# Mutational analysis of a nanobody paratope on the C-terminal domain of an AMP-binding enzyme

## The chemical problem posed by the site

The target was the C-terminal domain of an AMP-binding enzyme from Paenibacillaceae. The site was chemically mixed. A strand offered Gln53 and Leu54 to Leu57, a loop followed with Asp58, Ser59, Leu60 and Pro61, and a helix contributed Gln72, Gln76, Leu77 and Leu80. A binder therefore had to cover greasy surface made by Phe55, Leu57, Leu77 and Leu80 while also satisfying the amides, hydroxyl and acid around it.

Every structure and every judgement of binding given here was computed by a structure-prediction model scoring the interface, and nothing was measured.

Target sequence: MMVIDSAVIGLSLPCEGERLVACVVLRDGGSLDLAQLQAFCEPSLARYKWPTQLFILDSLPRTVVDKVDKKQLRKQLFNLIPKS

Starting nanobody sequence: QVQLVESGGGLVQAGGSLRLSCAVSGRTSGTSIYGWFRQAPGKEREFVAGIRASNGRTYVADSAKGRFTISRDNAKNSVYLQMDSLKPEDTALYYCAAGSRLVRYPGRINLFVDYWGQGTQVTVSS

The two are predicted to dock like this:
Amino acid sequence: MMVIDSAVIGLSLPCEGERLVACVVLRDGGSLDLAQLQAFCEPSLARYKWPTQLFILDSLPRTVVDKVDKKQLRKQLFNLIPKS
Amino acid sequence: QVQLVESGGGLVQAGGSLRLSCAVSGRTSGTSIYGWFRQAPGKEREFVAGIRASNGRTYVADSAKGRFTISRDNAKNSVYLQMDSLKPEDTALYYCAAGSRLVRYPGRINLFVDYWGQGTQVTVSS
């Protein structure tokens, strides 16, 4: 199995509404692109729920209770998103 | 708190080689990745290479692949950037960096940096 950790977050962008972004941690030597991720979503999710951008991280930030810190993740990724 | 001190910069002719060193001191708990960034005049600081502290896995930006190698010597608390086949476009201030998280996305690698060094100048003449 290639993906060892994951999260999906929404980013609120100016004049765009919310963009869904997938963040995944891969096993060493693994690869994943957006098309592959979306193909995985197709049988289970309506298209408007599909992530439209993918980031591969070496780890996900965690809160003190060991759940994904989505607030920190949004902050870190906001400036990496291409603005329309 | 982590302190990073770069050395090894200088003037070198195109096609030549240079090795940058980064001495790491201070409390390193919480630091996952050491790396190198560079900033040429008029350009944004960009990621060059990184190495994960826990397992030594390396990441190299496309512009440097096959030419630059990052390594780490745990006994000396040092991180190295071996730069081979240098080109004039490699001219920049090179910064050692320590951070918590590396991210990849199409055409890009980046590091969320917690600590920066002061920089060492690399100048490649044609």

In the starting model, CDR3 of the binder did most of the work. Binder Leu102 and Arg104 made backbone hydrogen bonds to target Asp58 and Ile56. Binder Val103, Tyr105 and Phe112 covered the hydrophobic patch, and binder Arg101 reached the loop and helix. In CDR2, binder Arg57 formed a salt bridge with target Asp28. This design was the first template, and each candidate was compared with the template current at the time.

## R104A and Y105P

When R104A and Y105P were introduced into the template, predicted binding was greatly weakened, and the template was retained. Binder Arg104 had paired with target Ile56 through the backbone and rested against it, while binder Tyr105 had lain against Phe55 and Leu80. The candidate's pose was too uncertain for its new contacts to be read. Proline lacks the aromatic ring of tyrosine, which probably cost contact with the hydrophobic patch, but the two mutations could not be separated.

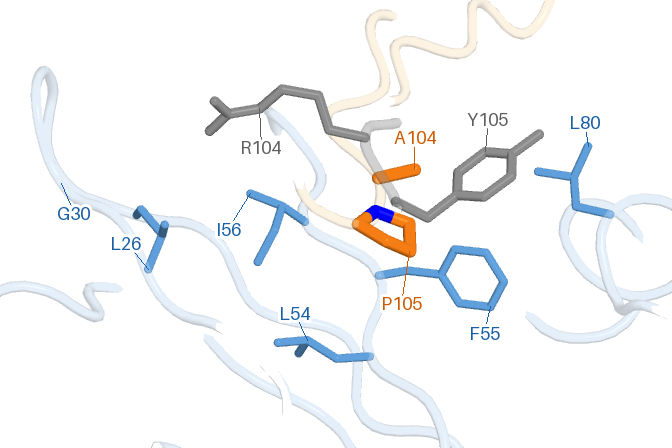
R104A and Y105P laid onto the template's pose, with the old side chains in gray, the new ones in orange and target residues, including Phe55, Ile56 and Leu80, in blue. These views use one predicted model apiece and draw its polar contacts as dashes; the text follows the consensus of the predictions, so the two can differ.

## R104K and F112M

Introducing R104K and F112M gave a large decline in predicted binding, so neither was carried forward. Binder Phe112 had sat in CDR3 against target Gln76 and Leu80, and Arg104 against Ile56. Lysine kept the positive charge of arginine and methionine stayed hydrophobic, so neither change was drastic in character. The loss of the aromatic ring at position 112 may have contributed, although the model placed the candidate without confidence and the pair left the cause open.

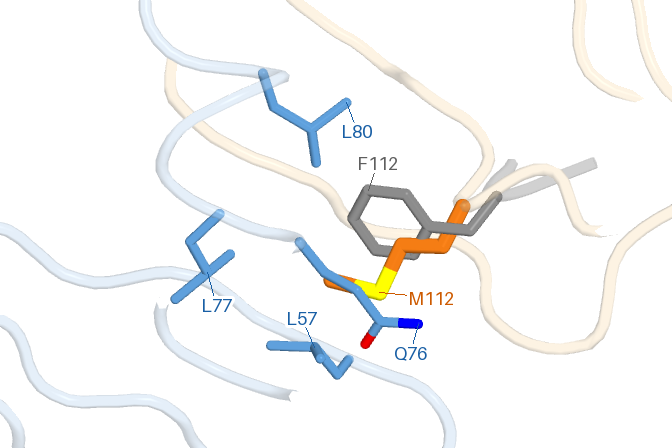
F112M beside target residues Leu57, Gln76, Leu77 and Leu80.

## R101V and F112D

For the paired mutation R101V and F112D, the predicted binding call was far weaker than the template, which stood unchanged. Binder Arg101 had hydrogen-bonded to target Ser59 and Gln76 while lying along Leu57, Ser59 and Pro61. Valine could not form such side-chain hydrogen bonds, and aspartate put a negative charge where Phe112 had met Leu80. Either substitution could plausibly have been harmful; no reliable new contacts were available to apportion the loss.

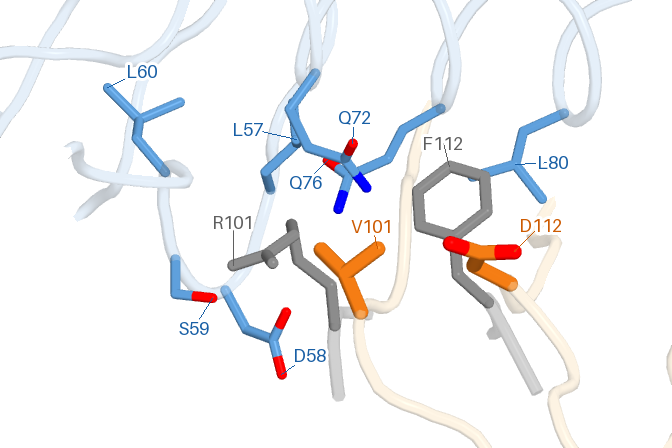
R101V and F112D near target residues Leu57, Ser59, Gln76 and Leu80.

## R101K and R104K

The candidate with R101K and R104K was, against the target, a severe predicted regression from the template, and it was set aside. Both mutations preserved positive charge, so charge alone evidently did not satisfy the model. Lysine has fewer hydrogen-bonding groups than arginine, which might have mattered at position 101, where the binder's arginine had engaged target Ser59 and Gln76. That remained an inference, since both arginines had changed and the resulting pose was poorly defined.

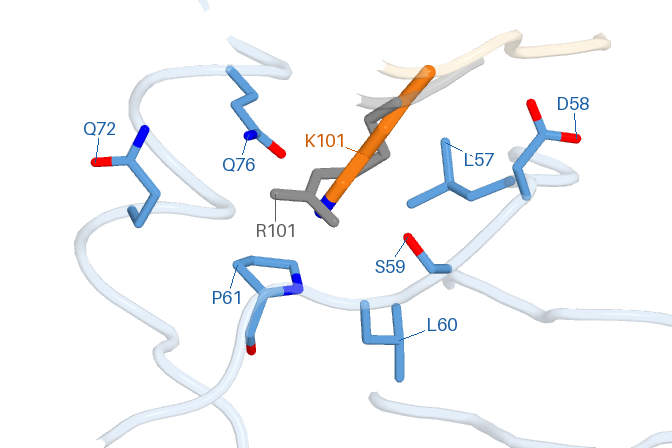
R101K near target residues Leu57, Asp58, Ser59, Pro61 and Gln76.

## Y105L

The Y105L variant looked like a worse binder than the template in the prediction, by a plain rather than a large margin, and the tyrosine was kept. Here a single CDR3 residue had changed. Binder Tyr105 had lain against target Phe55 and Leu80; leucine was still hydrophobic but smaller and without a ring. The likeliest reason was poorer coverage of that patch, though the candidate's own contacts were not resolved confidently.

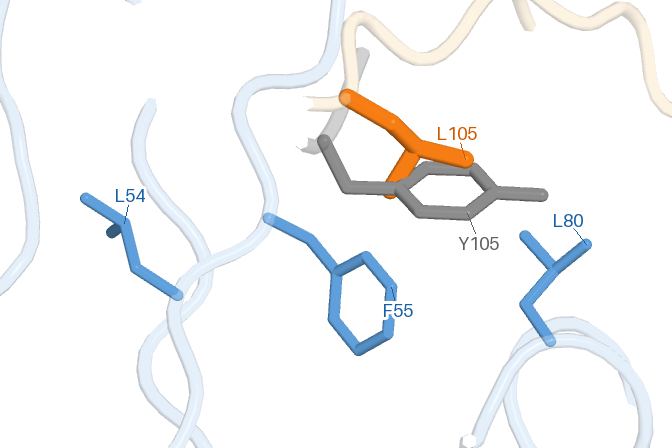
Y105L beside target residues Leu54, Phe55 and Leu80.

## N55S and F112L

Carrying N55S and F112L, the binder was impaired in predicted binding relative to the template, and neither mutation was adopted. Binder Asn55, in CDR2, had made only marginal contact with target Asp28, whereas Phe112 had rested on Gln76 and Leu80. Leucine at position 112 was smaller than phenylalanine and might have covered less of the helix. The uncertain pose gave no direct evidence of this, and the pair did not show which change mattered.

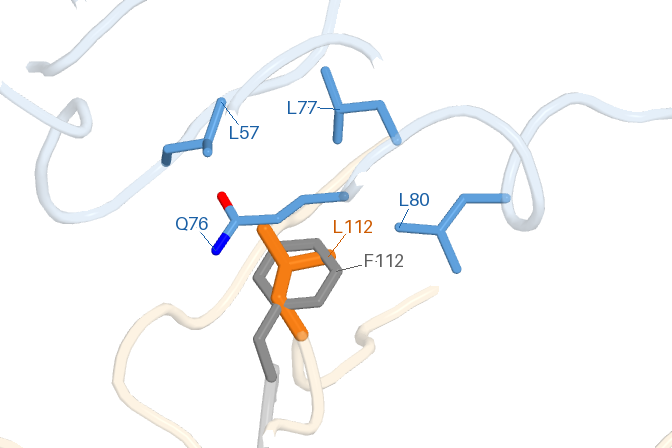
F112L beside target residues Leu57, Gln76, Leu77 and Leu80.

## F112L

When F112L was introduced into the template by itself, binding to the target was again predicted to weaken, and phenylalanine stayed. This mutation was therefore sufficient for a predicted loss in this template, without any contribution from CDR2. Hydrophobic character had been conserved opposite target Gln76 and Leu80, so polarity could not account for the result. Reduced size or the missing ring remained possible reasons, but no dependable new contacts distinguished them.

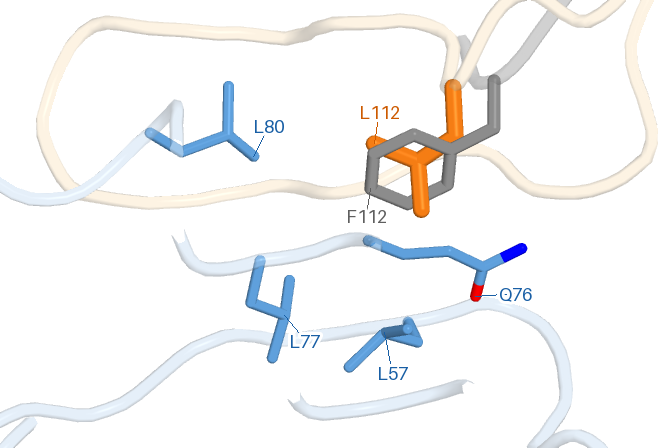
F112L, as a single mutation, near target residues Gln76, Leu77 and Leu80.

## S100V

Introducing S100V produced a large decline in predicted binding, and the template kept its serine. Binder Ser100, early in CDR3, had only grazed target Ser59 and Gln76. Valine replaced a small polar side chain with a bulkier, nonpolar one facing these two polar residues, a mismatch that may explain the loss. The light original contact made the size of the effect surprising, and the model offered no firm pose to clarify it.

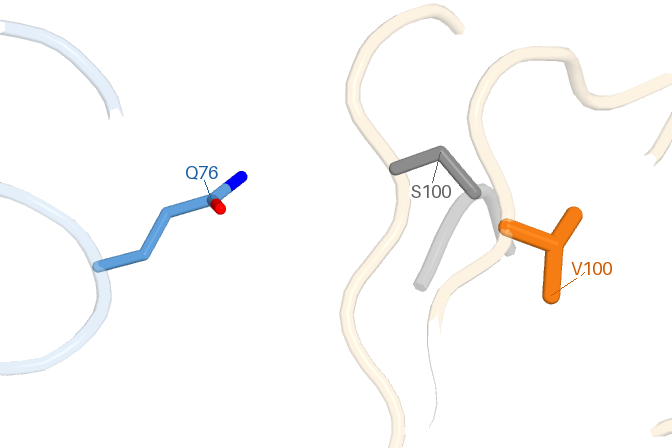
S100V beside target residue Gln76.

## R101L and N110L

For R101L together with N110L, the predicted binding call was much weaker than the template, which was left as it was. Leucine at position 101 removed the side chain that had hydrogen-bonded to target Ser59 and Gln76, a probable source of loss. Binder Asn110, later in CDR3, had made slight contact with Leu80, where leucine would have been chemically compatible. Because the mutations came together and the pose was unclear, position 110 could not be judged.

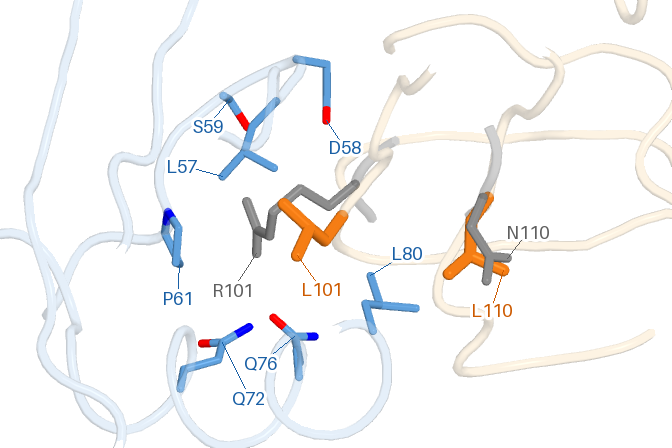
R101L and N110L near target residues Leu57, Ser59, Pro61, Gln76 and Leu80.

## G99A and I109V

The candidate with G99A and I109V was a predicted regression from the template, plain in size, and was not retained. Both positions lay in CDR3, yet neither binder Gly99 nor Ile109 had made a steady contact with the target. Both replacements were conservative in polarity. The contacts therefore did not explain the outcome, and with the new pose unsettled there was no basis for choosing between the mutations.

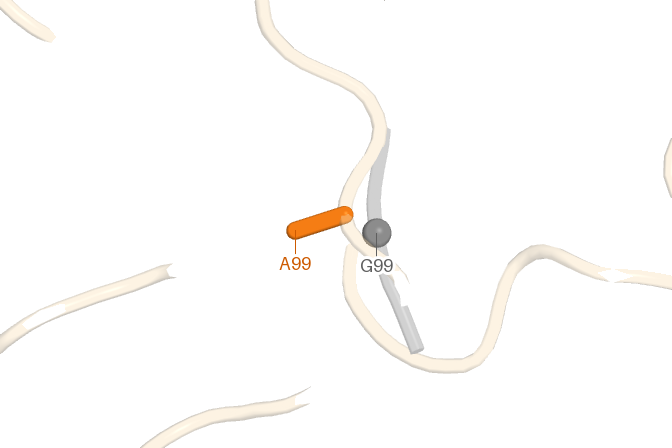
G99A in CDR3, with no target residue close enough to be drawn.

## Y105H and N110K

The variant with Y105H and N110K looked like a far worse binder than the template in the prediction, and both original residues were kept. Binder Tyr105 had covered target Phe55 and Leu80, and Asn110 had lightly met Leu80. Histidine is aromatic but smaller and more polar than tyrosine, while lysine brought a positive charge towards a leucine. Greater polarity against this greasy surface was a reasonable suspect, though the contributions were inseparable and the new contacts unresolved.

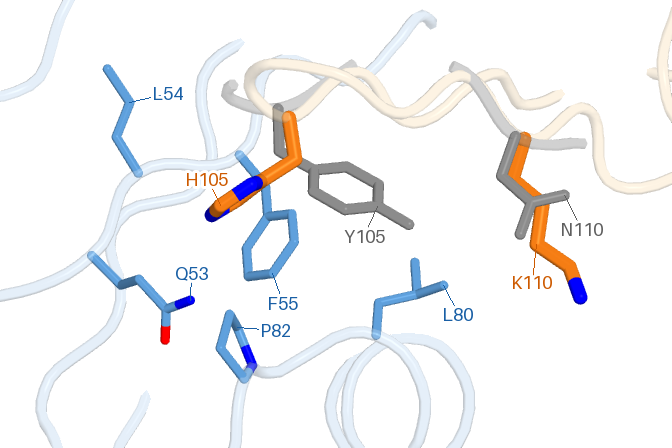
Y105H and N110K near target residues Gln53, Leu54, Phe55, Leu80 and Pro82.

## V103P

Carrying V103P, the binder was severely impaired in predicted binding relative to the template, and valine was retained. Binder Val103 sat in the middle of the CDR3 contact, against target Phe55, Leu57 and Leu80. Its neighbours, Leu102 and Arg104, held Asp58 and Ile56 through backbone hydrogen bonds. Proline stiffens the backbone, which probably disturbed that arrangement, although no confident model of the candidate was available to confirm it.

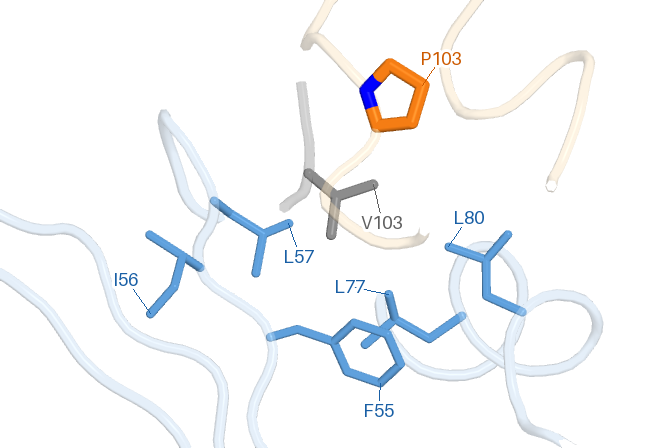
V103P laid onto the template's pose, near target residues Phe55, Ile56, Leu57, Leu77 and Leu80.

## I33K and P106D

When I33K and P106D were introduced into the template, predicted binding to the target improved, and the candidate became the new template. Binder Ile33, in CDR1, had only brushed target Asp58; Lys33 formed a salt bridge with it. In CDR3, Pro106 had made a faint contact with Leu54, whereas Asp106 hydrogen-bonded to Gln53. Binder Arg101 lost its contact along Ser59. The new polar partnerships probably outweighed this, but the share owed to each mutation was unknown.

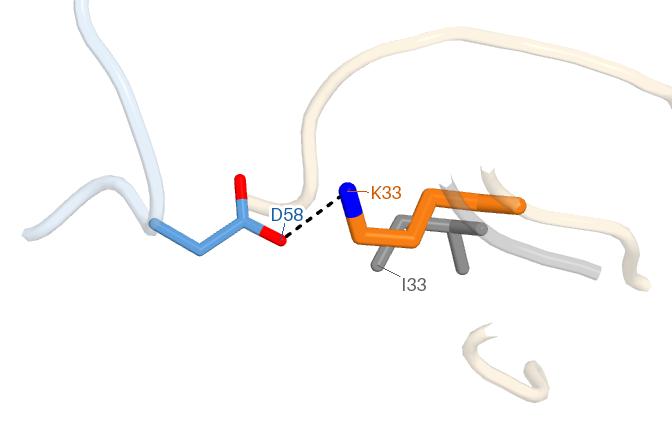
I33K beside target residue Asp58.

## R101L

Introducing R101L alone gave a large decline in predicted binding, and the arginine was kept. In the current template, binder Arg101 hydrogen-bonded to target Ser59 and rested on Pro61. Leu101 lay against Gln76 instead, and Phe112 lost its contact with Leu57. Leucine could not replace the arginine's hydrogen bond, the most likely reason for the loss. As the only mutation present, it showed that changing this position was enough to damage the predicted interface.

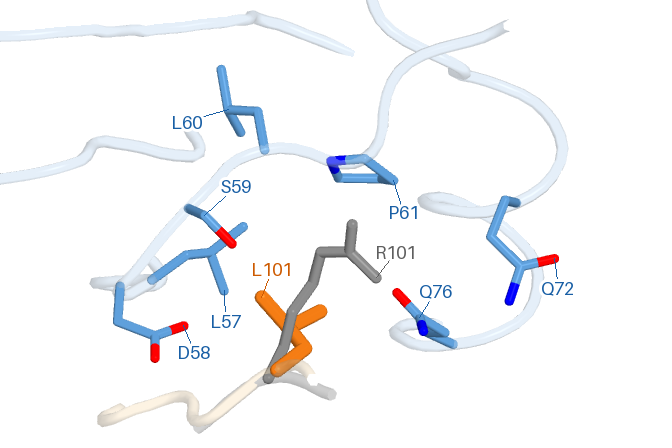
R101L near target residues Asp58, Ser59, Pro61 and Gln76.

## N110S

For the mutation N110S, the predicted binding call was improved relative to the template, and serine was carried forward. Binder Asn110 had lain against target Leu80 in this template; Ser110 made only glancing contact. Fewer contacts thus accompanied a better prediction. A plausible reading was that the smaller side chain placed less polar bulk against a leucine.

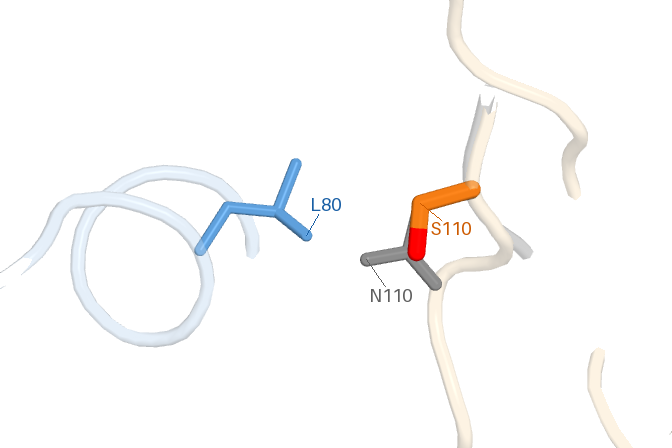
N110S beside target residue Leu80.

## S110Q and L111W

The candidate with S110Q and L111W was, against the target, a severe predicted regression from the template, which kept Ser110 and Leu111. Gln110 lay against target Leu80, where serine had made slight contact, while Trp111 lost the weak contact that Leu111 had made there. Binder Arg101 gained Leu57 and Val103 gained Leu77, but Phe112 lost Leu57. The added bulk of both side chains may have been poorly accommodated, though neither was tested separately.

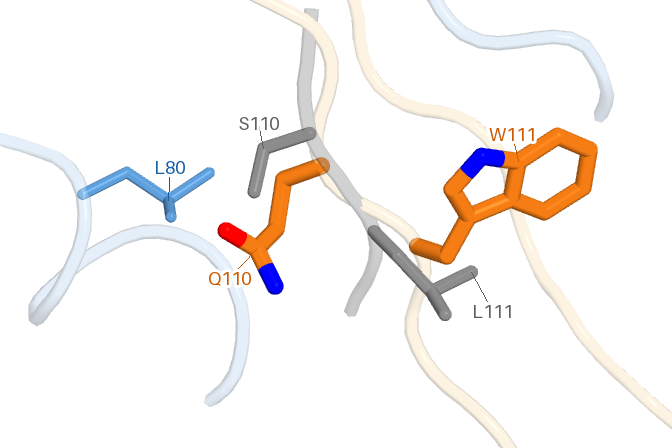
S110Q and L111W near target residue Leu80.

## G99A and F112L

The variant with G99A and F112L looked like a better binder than the template in the prediction, and both mutations were adopted. Leu112 kept all the contacts of Phe112, with target Leu57, Gln76, Leu77 and Leu80, and position 99 still had no steady contact. Binder Asp114 gained a hydrogen bond to Gln76, which may have helped. F112L alone had been unfavourable in the starting template, so its effect appeared to depend on context. Whether Ala99 or the earlier mutations made the difference was not resolved.

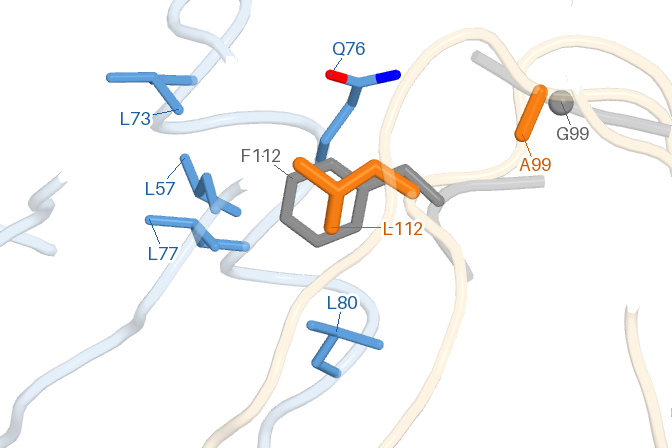
F112L and G99A near target residues Leu57, Leu73, Gln76, Leu77 and Leu80.

## L111R

Carrying L111R, the binder was greatly impaired in predicted binding relative to the template, and leucine was retained. Binder Leu111 had made only slight contact with target Leu80. Arginine replaced it with a longer, positively charged side chain, probably ill suited to a position beside a hydrophobic residue. The pose was not confidently predicted, so the fate of the arginine remained unknown.

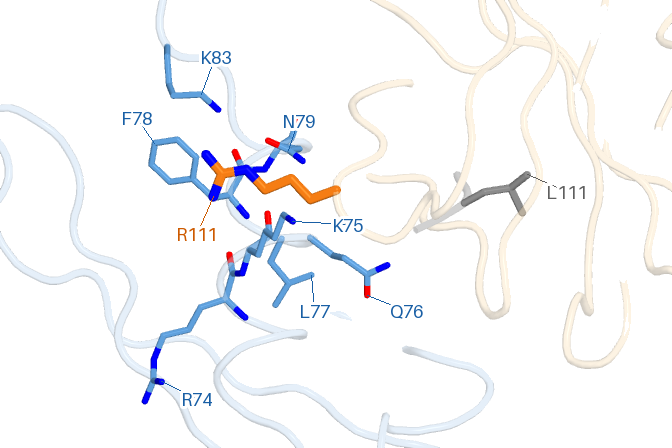
L111R laid onto the template's pose, near target residues Arg74, Lys75, Gln76, Leu77 and Lys83.

## The best design

The best design overall combined I33K, P106D, N110S, G99A and F112L, and its predicted binding was far better than that of the starting nanobody. Its modelled interface was confident.

Best nanobody sequence: QVQLVESGGGLVQAGGSLRLSCAVSGRTSGTSKYGWFRQAPGKEREFVAGIRASNGRTYVADSAKGRFTISRDNAKNSVYLQMDSLKPEDTALYYCAAASRLVRYDGRISLLVDYWGQGTQVTVSS

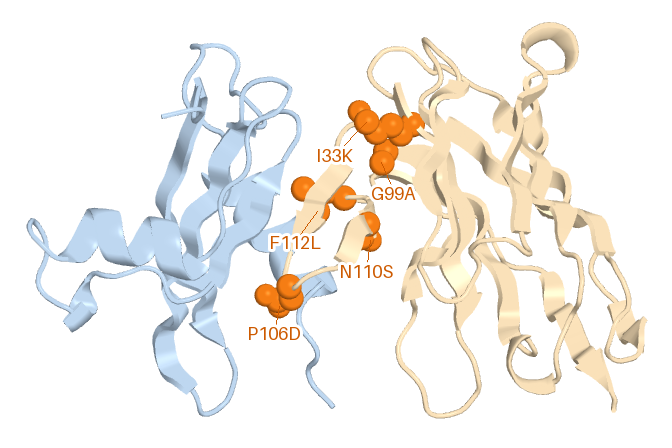
The whole complex, with the target in pale blue, the binder in pale orange and the side chains that differ from the start as orange spheres.

## What this target wanted from a binder

The predictions favoured a CDR3 that joined backbone pairing to hydrophobic cover. In the best model, binder Leu102 and Arg104 still made backbone hydrogen bonds to target Asp58 and Ile56, and Val103 and Tyr105 still covered Phe55 and Leu80. Proline at 103 was strongly disfavoured. At 105, tyrosine was preferred to leucine; histidine and proline also fared badly, but only in company. Every candidate altered at Arg104 did poorly, though never with that mutation alone.

Around this core, the site rewarded matched polarity. Position 101 called for arginine, which hydrogen-bonded to Ser59: leucine alone was strongly unfavourable, and valine and lysine failed in pairs. Positive charge suited Asp58, which was met by Lys33 and also by Arg52 in the best model, while Asp106 suited Gln53. Lys33 and Asp106 arrived together, so their separate values remained uncertain.

Along the helix, small or modest side chains were favoured. Serine suited position 110, and leucine at 111 was better left alone than exchanged for arginine; tryptophan there was tried only alongside another change. Position 112 needed a hydrophobic residue over Leu57, Leu77 and Leu80, but the choice between phenylalanine and leucine depended on the surrounding sequence. Valine at position 100 was best avoided. A mutation rejected in one template could thus merit another test once its neighbours had changed.